Scientist: The target is a WapI family immunity protein from Gammaproteobacteria.

Target sequence: MLFEVGVSNSEKLKIEIIGYEREATGEYYDDNWLSVKVSLSFGGFQGVFSAAFLTRDFHSFLPQLEQLYKSLKGTIKFETLEQQLEFTLTGDGKGNIELAGEAMDEAGPANLLKFYSSFDQTYLPSSISQLTKLCGKYPERGAL

Starting binder: MEILDVQAKDKAEARSAVKKYLRSKGEKGLFLIPLRVIDKEGDITLYDANVKIYDENGNQLRVVKLLVIMRQ

Folding the sequences together gives this model.
């Protein structure tokens, strides 16, 4: 299951969900770690690394992304607890979208990539569709 | 600061070992166990784990700091 942000295979952030880290045990945080593969292509730089994200990271981002597409204005943020990926999308109210982010190839002191891209609102519906499907396949399991 | 030495093939097993250790010490609640690399050498990974412990309502009860030595 993929979630992508970008304009082309050479200018893109890609998050692939491998699956939940483990079978549900009834303990909320254990049950909501996702194993992921992150792929980045921006300018002359490319990278691929493994990470662990929470279901909440995706589920909380979806309404933000929908709001950005609707209003075209403001800054929304995807963050991760182990700090291997974070990025913002910023809309100017006129249909221009700015992507800015940081990625670490390990959770901890490691190789850091700062990445930037700009595109227009027409690239957002694909990302929203992918994230909607992802959130449907990987629900938050259990409740806090 | 406590040091935990574990045999684990990956982060998921390392989180399980941390949880088991804290349970054996009488900690109760829901554990959020981020593992951040301090160092790697060979098949040994050293993690800094700031374990957050929550009740069933999502209130943070405490933070436990562990140094985790994972041997693969």
């Amino acid at each position: 299951m993929l979630f992508e942000v970008g304009v082309s295979n050479s200018e893109k952030l890609k998050i692939e969900i491998i699956g939940y880290e483990r079978e549900a045990t009834g303990e909320y945080y254990d049950d909501n770690w996702l194993s992921v593969k992150v792929s980045l292509s921006f300018g002359g730089f490319q990278g691929v690394f493994s990470a662990a994200f929470l279901t909440r990271d995706f589920h909380s981002f979806l309404p933000q992304l929908e709001q950005l597409y609707k209003s075209l204005k403001g800054t929304i943020k995807f963050e991760t607890l182990e700090q291997q990926l974070e990025f913002t999308l910023t809309g100017d109210g006129k249909g221009n979208i700015e992507l800015a982010g940081e990625a670490m190839d390990e959770a901890g002191p490691a190789n850091l990539l700062k990445f930037y891209s700009s595109f227009d609102q027409t690239y957002l519906p694909s990302s929203i569709s992918q994230l909607t499907k992802l959130c449907g396949k990987y629900p938050e399991r259990g409740a806090l | 600061m406590e040091i935990l030495d574990v045999q684990a093939k990956d982060k998921a097993e390392a989180r399980s070992a941390v949880k088991k250790y804290l349970r054996s010490k009488g900690e109760k609640g829901l554990f959020l166990i981020p593992l951040r690399v301090i160092d790697k050498e060979g098949d040994i990974t050293l993690y800094d784990a700031n374990v957050k412990i929550y009740d069933e309502n999502g209130n943070q009860l405490r933070v436990v700091k562990l140094l985790v030595i994972m041997r693969q």

Colleague: All structures and binding effects here are computed, and would need confirming by experiment.

Scientist: In the binder's first helix, Lys11 forms a salt bridge with target Glu82, and Ala12 rests against target Glu21. What do p.Lys11Arg and p.Ala12Tyr do together?

Colleague: Predicted affinity is lower. The complex cannot be modelled reliably, and neither mutation can be singled out as the cause.

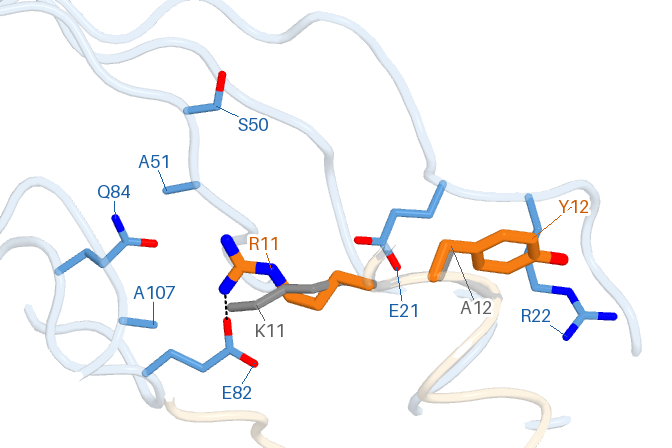
The p.Lys11Arg and p.Ala12Tyr sites near target Glu21, Arg22 and Glu82, with old side chains gray, new ones orange and target residues blue. Each close-up shows one of several predicted models, with close polar atoms joined by dashes; the text goes by what most predictions agree on, which may be fewer bonds.

Scientist: What about p.Lys11Tyr with p.Ser16Tyr? Ser16, in the same helix, hydrogen-bonds to target Arg22.

Colleague: This design is predicted to bind worse, and its placement is uncertain. Losing the charge at 11 or adding bulk at 16 could be responsible.

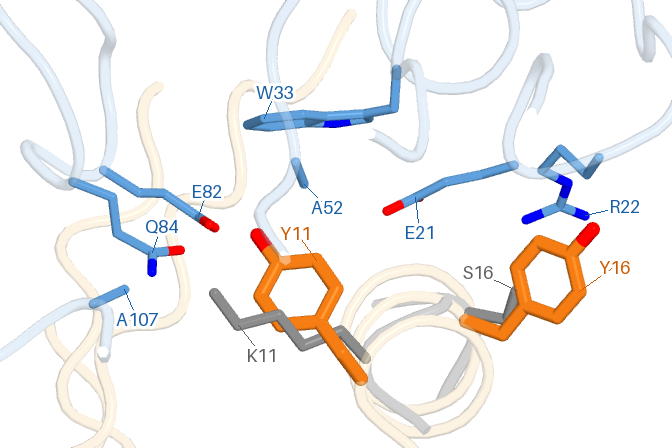
The p.Lys11Tyr and p.Ser16Tyr variant laid onto the earlier pose, near target Glu21, Arg22 and Glu82.

Scientist: Leu30, in the binder's second strand, lies against target Tyr29. How does p.Leu30Lys fare?

Colleague: It is predicted to be neutral and is not kept. Lysine trades Tyr29 for contact with target Leu144 and a hydrogen bond to the neighboring Ala143 backbone, while binder Lys19 loses its salt bridge to target Glu27. Gains and losses may cancel.

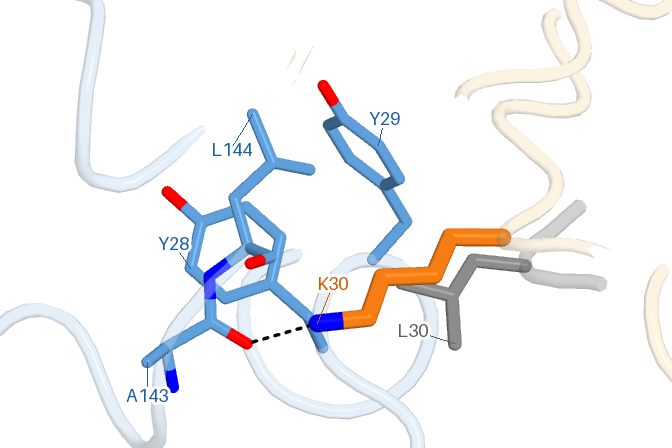
The p.Leu30Lys site with target Tyr29, Ala143 and Leu144.

Scientist: Further along that strand, Pro34 touches target Leu81. And p.Pro34Ile?

Colleague: Predicted affinity is higher, so this becomes the working design. Isoleucine packs against target Glu82 instead. Its branched side chain favors a strand, and it restores the backbone NH that proline lacks, so it may steady this segment.

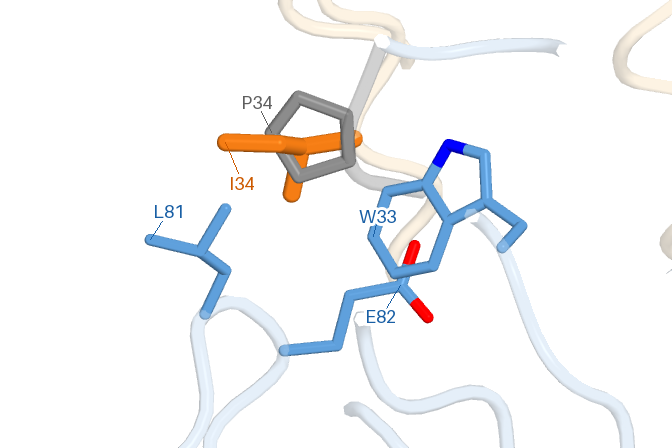
The p.Pro34Ile site with target Trp33, Leu81 and Glu82.

Scientist: The binder's helical Arg15 bridges target Glu21 and Glu82 and leans on target Trp33, though it sits near the target's positive Arg22. What happens with p.Arg15Leu?

Colleague: It is predicted to be strongly deleterious, with no dependable binding arrangement. Leucine cannot pair with either glutamate, which probably outweighs any relief from charge repulsion.

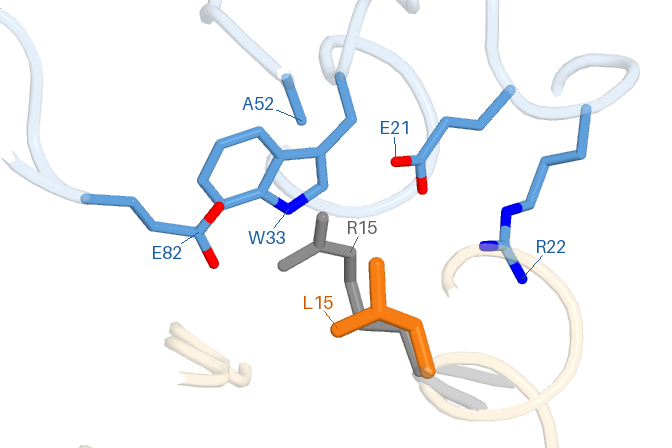
The p.Arg15Leu variant laid onto the earlier pose, near target Glu21, Trp33 and Glu82.

Scientist: Take p.Lys11Pro, at the lysine that pairs with target Glu82.

Colleague: The design is predicted to bind worse, and how it docks is unclear. Proline removes the charge and can distort a helix, and either might matter.

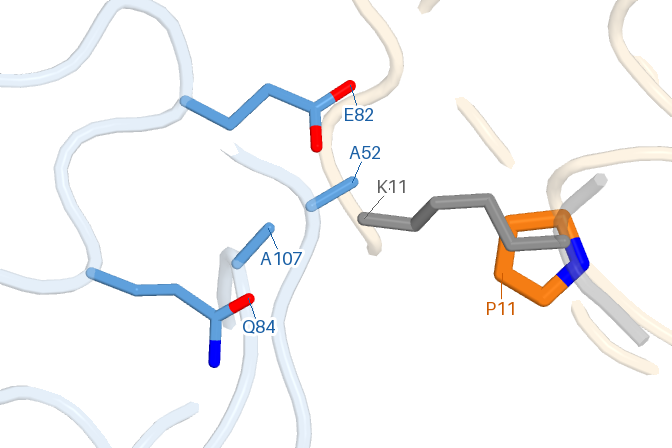
The p.Lys11Pro site with target Glu82, Gln84 and Ala107.

Scientist: And p.Ala12Tyr alone? The alanine touches target Glu21, and its backbone hydrogen-bonds to target Arg22.

Colleague: Predicted affinity is lower. Tyrosine packs against both residues, and binder Lys11 adds contact with Glu82, but that backbone bond disappears. The ring may be too bulky to let the helix sit closely.

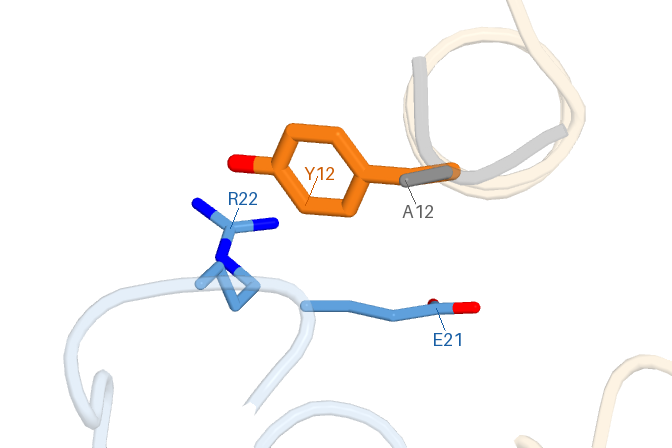
The p.Ala12Tyr site with target Glu21 and Arg22.

Scientist: Lys19, also in the helix, forms salt bridges with target Glu27 and Asp30. What does p.Lys19Thr do?

Colleague: The design is predicted to bind much better, and the mutation joins p.Pro34Ile in the working design. Threonine still touches Glu27 and hydrogen-bonds to Asp30, while binder Ile34 gains packing against target Trp33 and Leu81. A shorter, uncharged side chain may let the binder settle more snugly, outweighing the lost salt bridges.

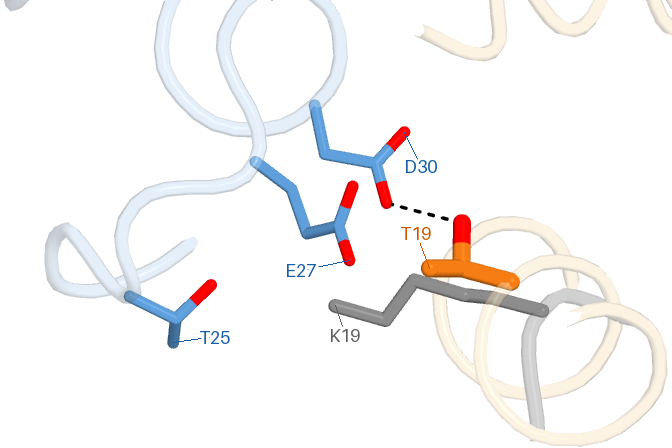
The p.Lys19Thr site with target Thr25, Glu27 and Asp30.

Scientist: What about p.Arg15Phe, putting a ring where arginine meets the target's two glutamates and Trp33?

Colleague: Predicted affinity is much lower, and no trustworthy pose emerges. A ring could in principle pack on tryptophan, but it offers the acidic side chains no partner.

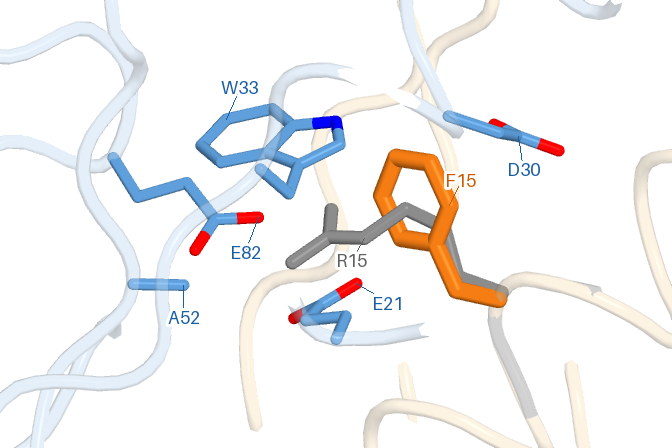
The p.Arg15Phe variant laid onto the earlier pose, near target Glu21, Trp33 and Glu82.

Scientist: Binder Lys40, in the second strand, has a salt bridge with target Glu106. How about p.Lys40His?

Colleague: Predicted affinity is essentially unchanged, and the working design keeps lysine. Histidine hydrogen-bonds to Glu106, suggesting that a polar partner suffices here.

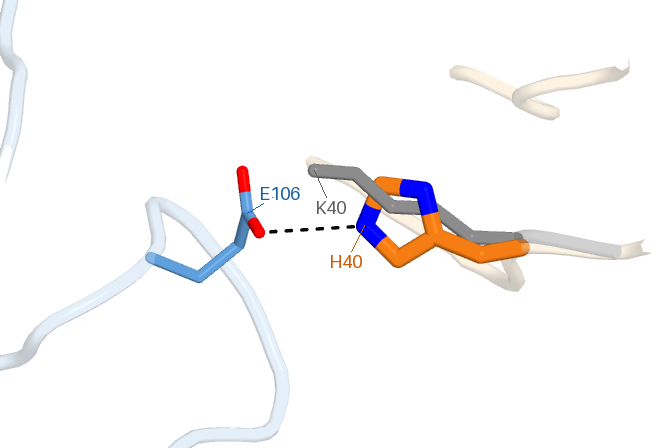
The p.Lys40His site with target Glu106.

Scientist: Phe31, in the same strand, only grazes target Glu27, Tyr29 and Asp30. What comes of p.Phe31Tyr?

Colleague: It is predicted to be neutral and is not carried forward. Tyrosine stays just as peripheral, so its hydroxyl apparently finds little to do.

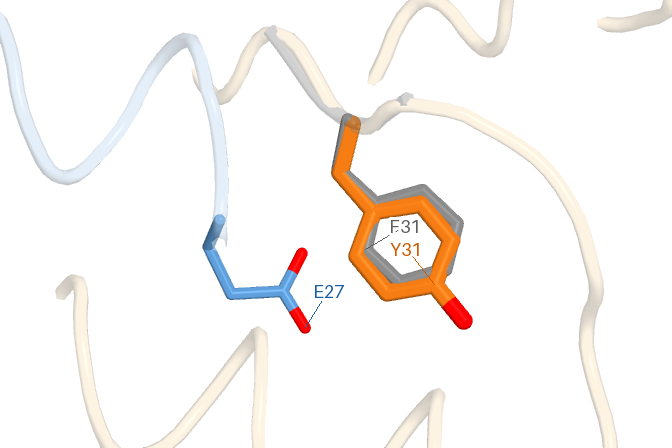
The p.Phe31Tyr site with target Glu27.

Scientist: Its neighbor Leu32 packs against target Tyr29 and Leu81. And p.Leu32Glu?

Colleague: That is predicted to be deleterious. Glutamate keeps those contacts and forms a salt bridge with target Arg56, but binder Ile34 loses touch with Trp33. Placing a charge in this hydrophobic patch probably costs more than the bridge repays.

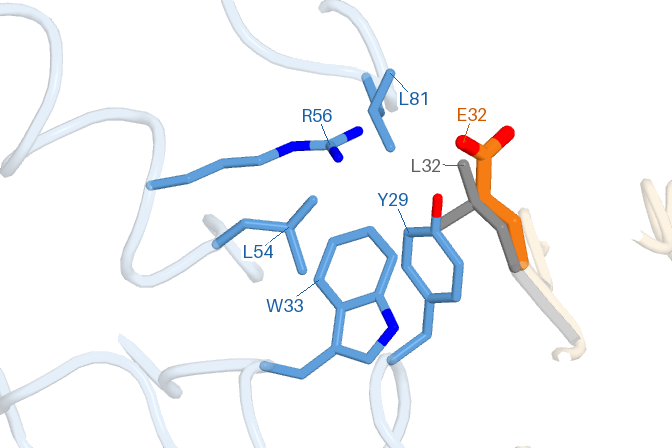
The p.Leu32Glu site with target Tyr29, Leu81 and Arg56.

Scientist: Consider p.Thr19Arg with p.Leu35Pro. Thr19 contacts target Glu27 and Asp30, and the strand backbone at Leu35 hydrogen-bonds to target Glu82.

Colleague: The pair is predicted to bind much worse. Arginine bridges to Asp30 but brings positive charge near target Arg22, while proline, lacking an NH, loses the Glu82 bond. The binder also loses Ser16's bond to Arg22 and Ile34's packing on Trp33 and Leu81. Either mutation could drive this.

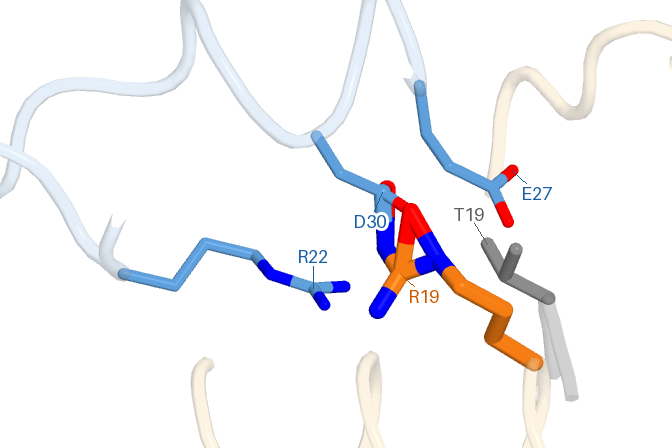
The p.Thr19Arg site with target Arg22, Glu27 and Asp30.

Scientist: How about p.Leu30His with p.Ile33Val? In the binder's strand, Leu30 rests on target Tyr29, and Ile33 hardly reaches target Asp30, Trp33 and Glu82.

Colleague: Together they are predicted to be beneficial, and both enter the working design. His30 keeps Tyr29 and adds target Leu144. Val33 packs against Asp30 and makes a backbone hydrogen bond to it, although Ile34 gives up Trp33 and Glu82. The strand may fit better overall, but the credit cannot be divided.

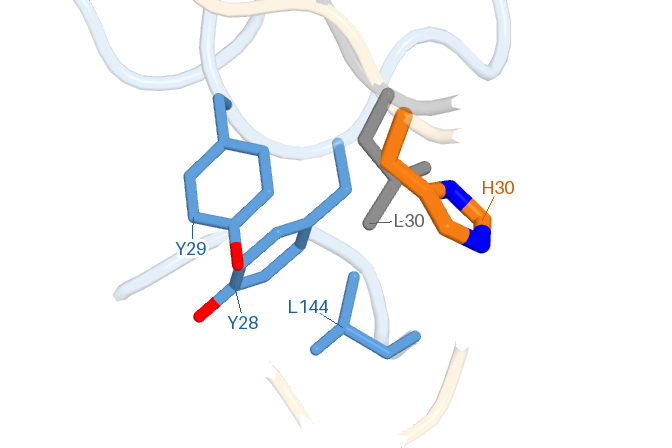
The p.Leu30His site with target Tyr28, Tyr29 and Leu144.

Scientist: What does p.Arg15Lys do? The arginine still links target Glu21 and Glu82 and touches Trp33.

Colleague: Predicted affinity is much lower. Lysine keeps Glu21 and Trp33 but misses Glu82, and binder Leu35 loses its backbone bond to Glu82 too. Extra packing by binder Ile34 and Arg36 does not compensate. Arginine's broad guanidinium group can probably span both glutamates where a single amine cannot.

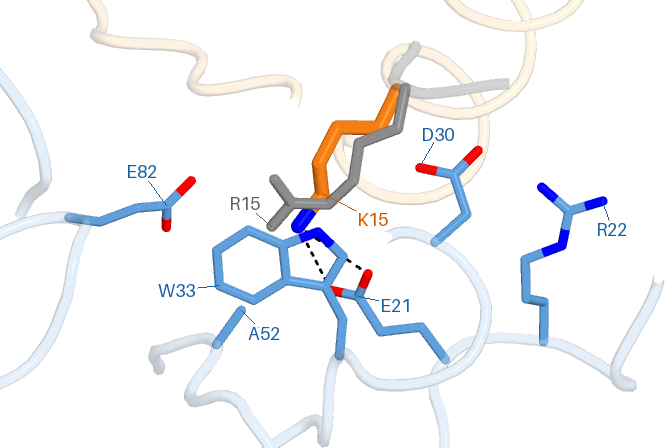
The p.Arg15Lys site with target Glu21, Trp33 and Glu82.

Scientist: And p.Arg15Tyr, replacing those same arginine contacts?

Colleague: It is predicted to bind far worse, with no reliable placement. A hydroxyl seems a poor substitute for the charge and shape of arginine.

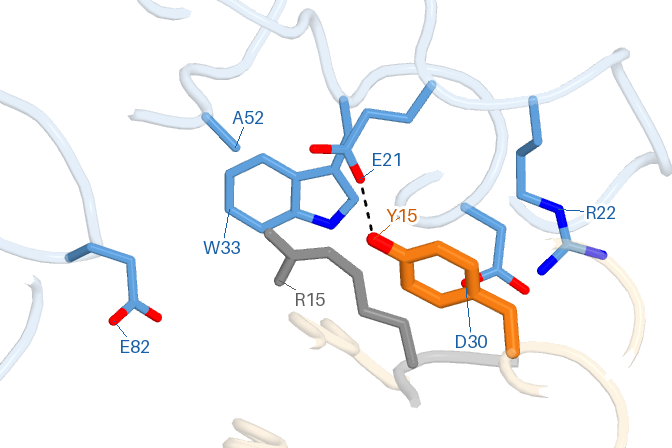
The p.Arg15Tyr variant with target Glu21, Trp33 and Glu82.

Scientist: Which design is best overall?

Colleague: The one carrying p.Lys19Thr, p.Leu30His, p.Ile33Val and p.Pro34Ile. Its predicted affinity is much higher than the starting binder's, and its interface is modelled with confidence.

Final binder: MEILDVQAKDKAEARSAVTKYLRSKGEKGHFLVILRVIDKEGDITLYDANVKIYDENGNQLRVVKLLVIMRQ

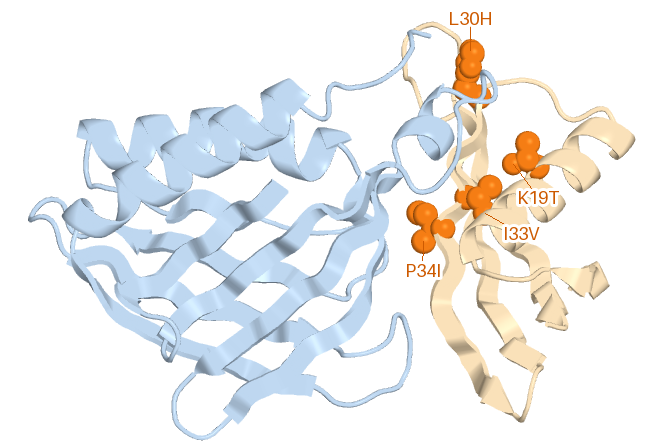
The whole final complex, with the target pale blue, the binder pale orange and the changed side chains as orange spheres.

Scientist: So what does this target want from a binder?

Colleague: In the binder's helix, the predictions most strongly favor Arg15, between target Glu21 and Glu82. They also favor small Ala12 and short, uncharged Thr19. Lys11 and Ser16 look worth keeping, though the evidence is less direct.

In the strand, they favor hydrophobic Leu32 and Ile34 against the patch formed by target Tyr29 and Leu81, with His30 and Val33 as a pair. The backbone at binder positions 33, 35 and 37 hydrogen-bonds to target Asp30, Glu82 and Ala107, respectively. Position 40 accepts lysine or histidine opposite target Glu106, and position 31 either phenylalanine or tyrosine.

They argue against replacing Arg15, even with lysine, and against a bulky ring at 12, an acid at 32, and proline at 11, 34 or possibly 35. A salt bridge alone does not guarantee higher predicted affinity, because the side chain must also fit its surroundings.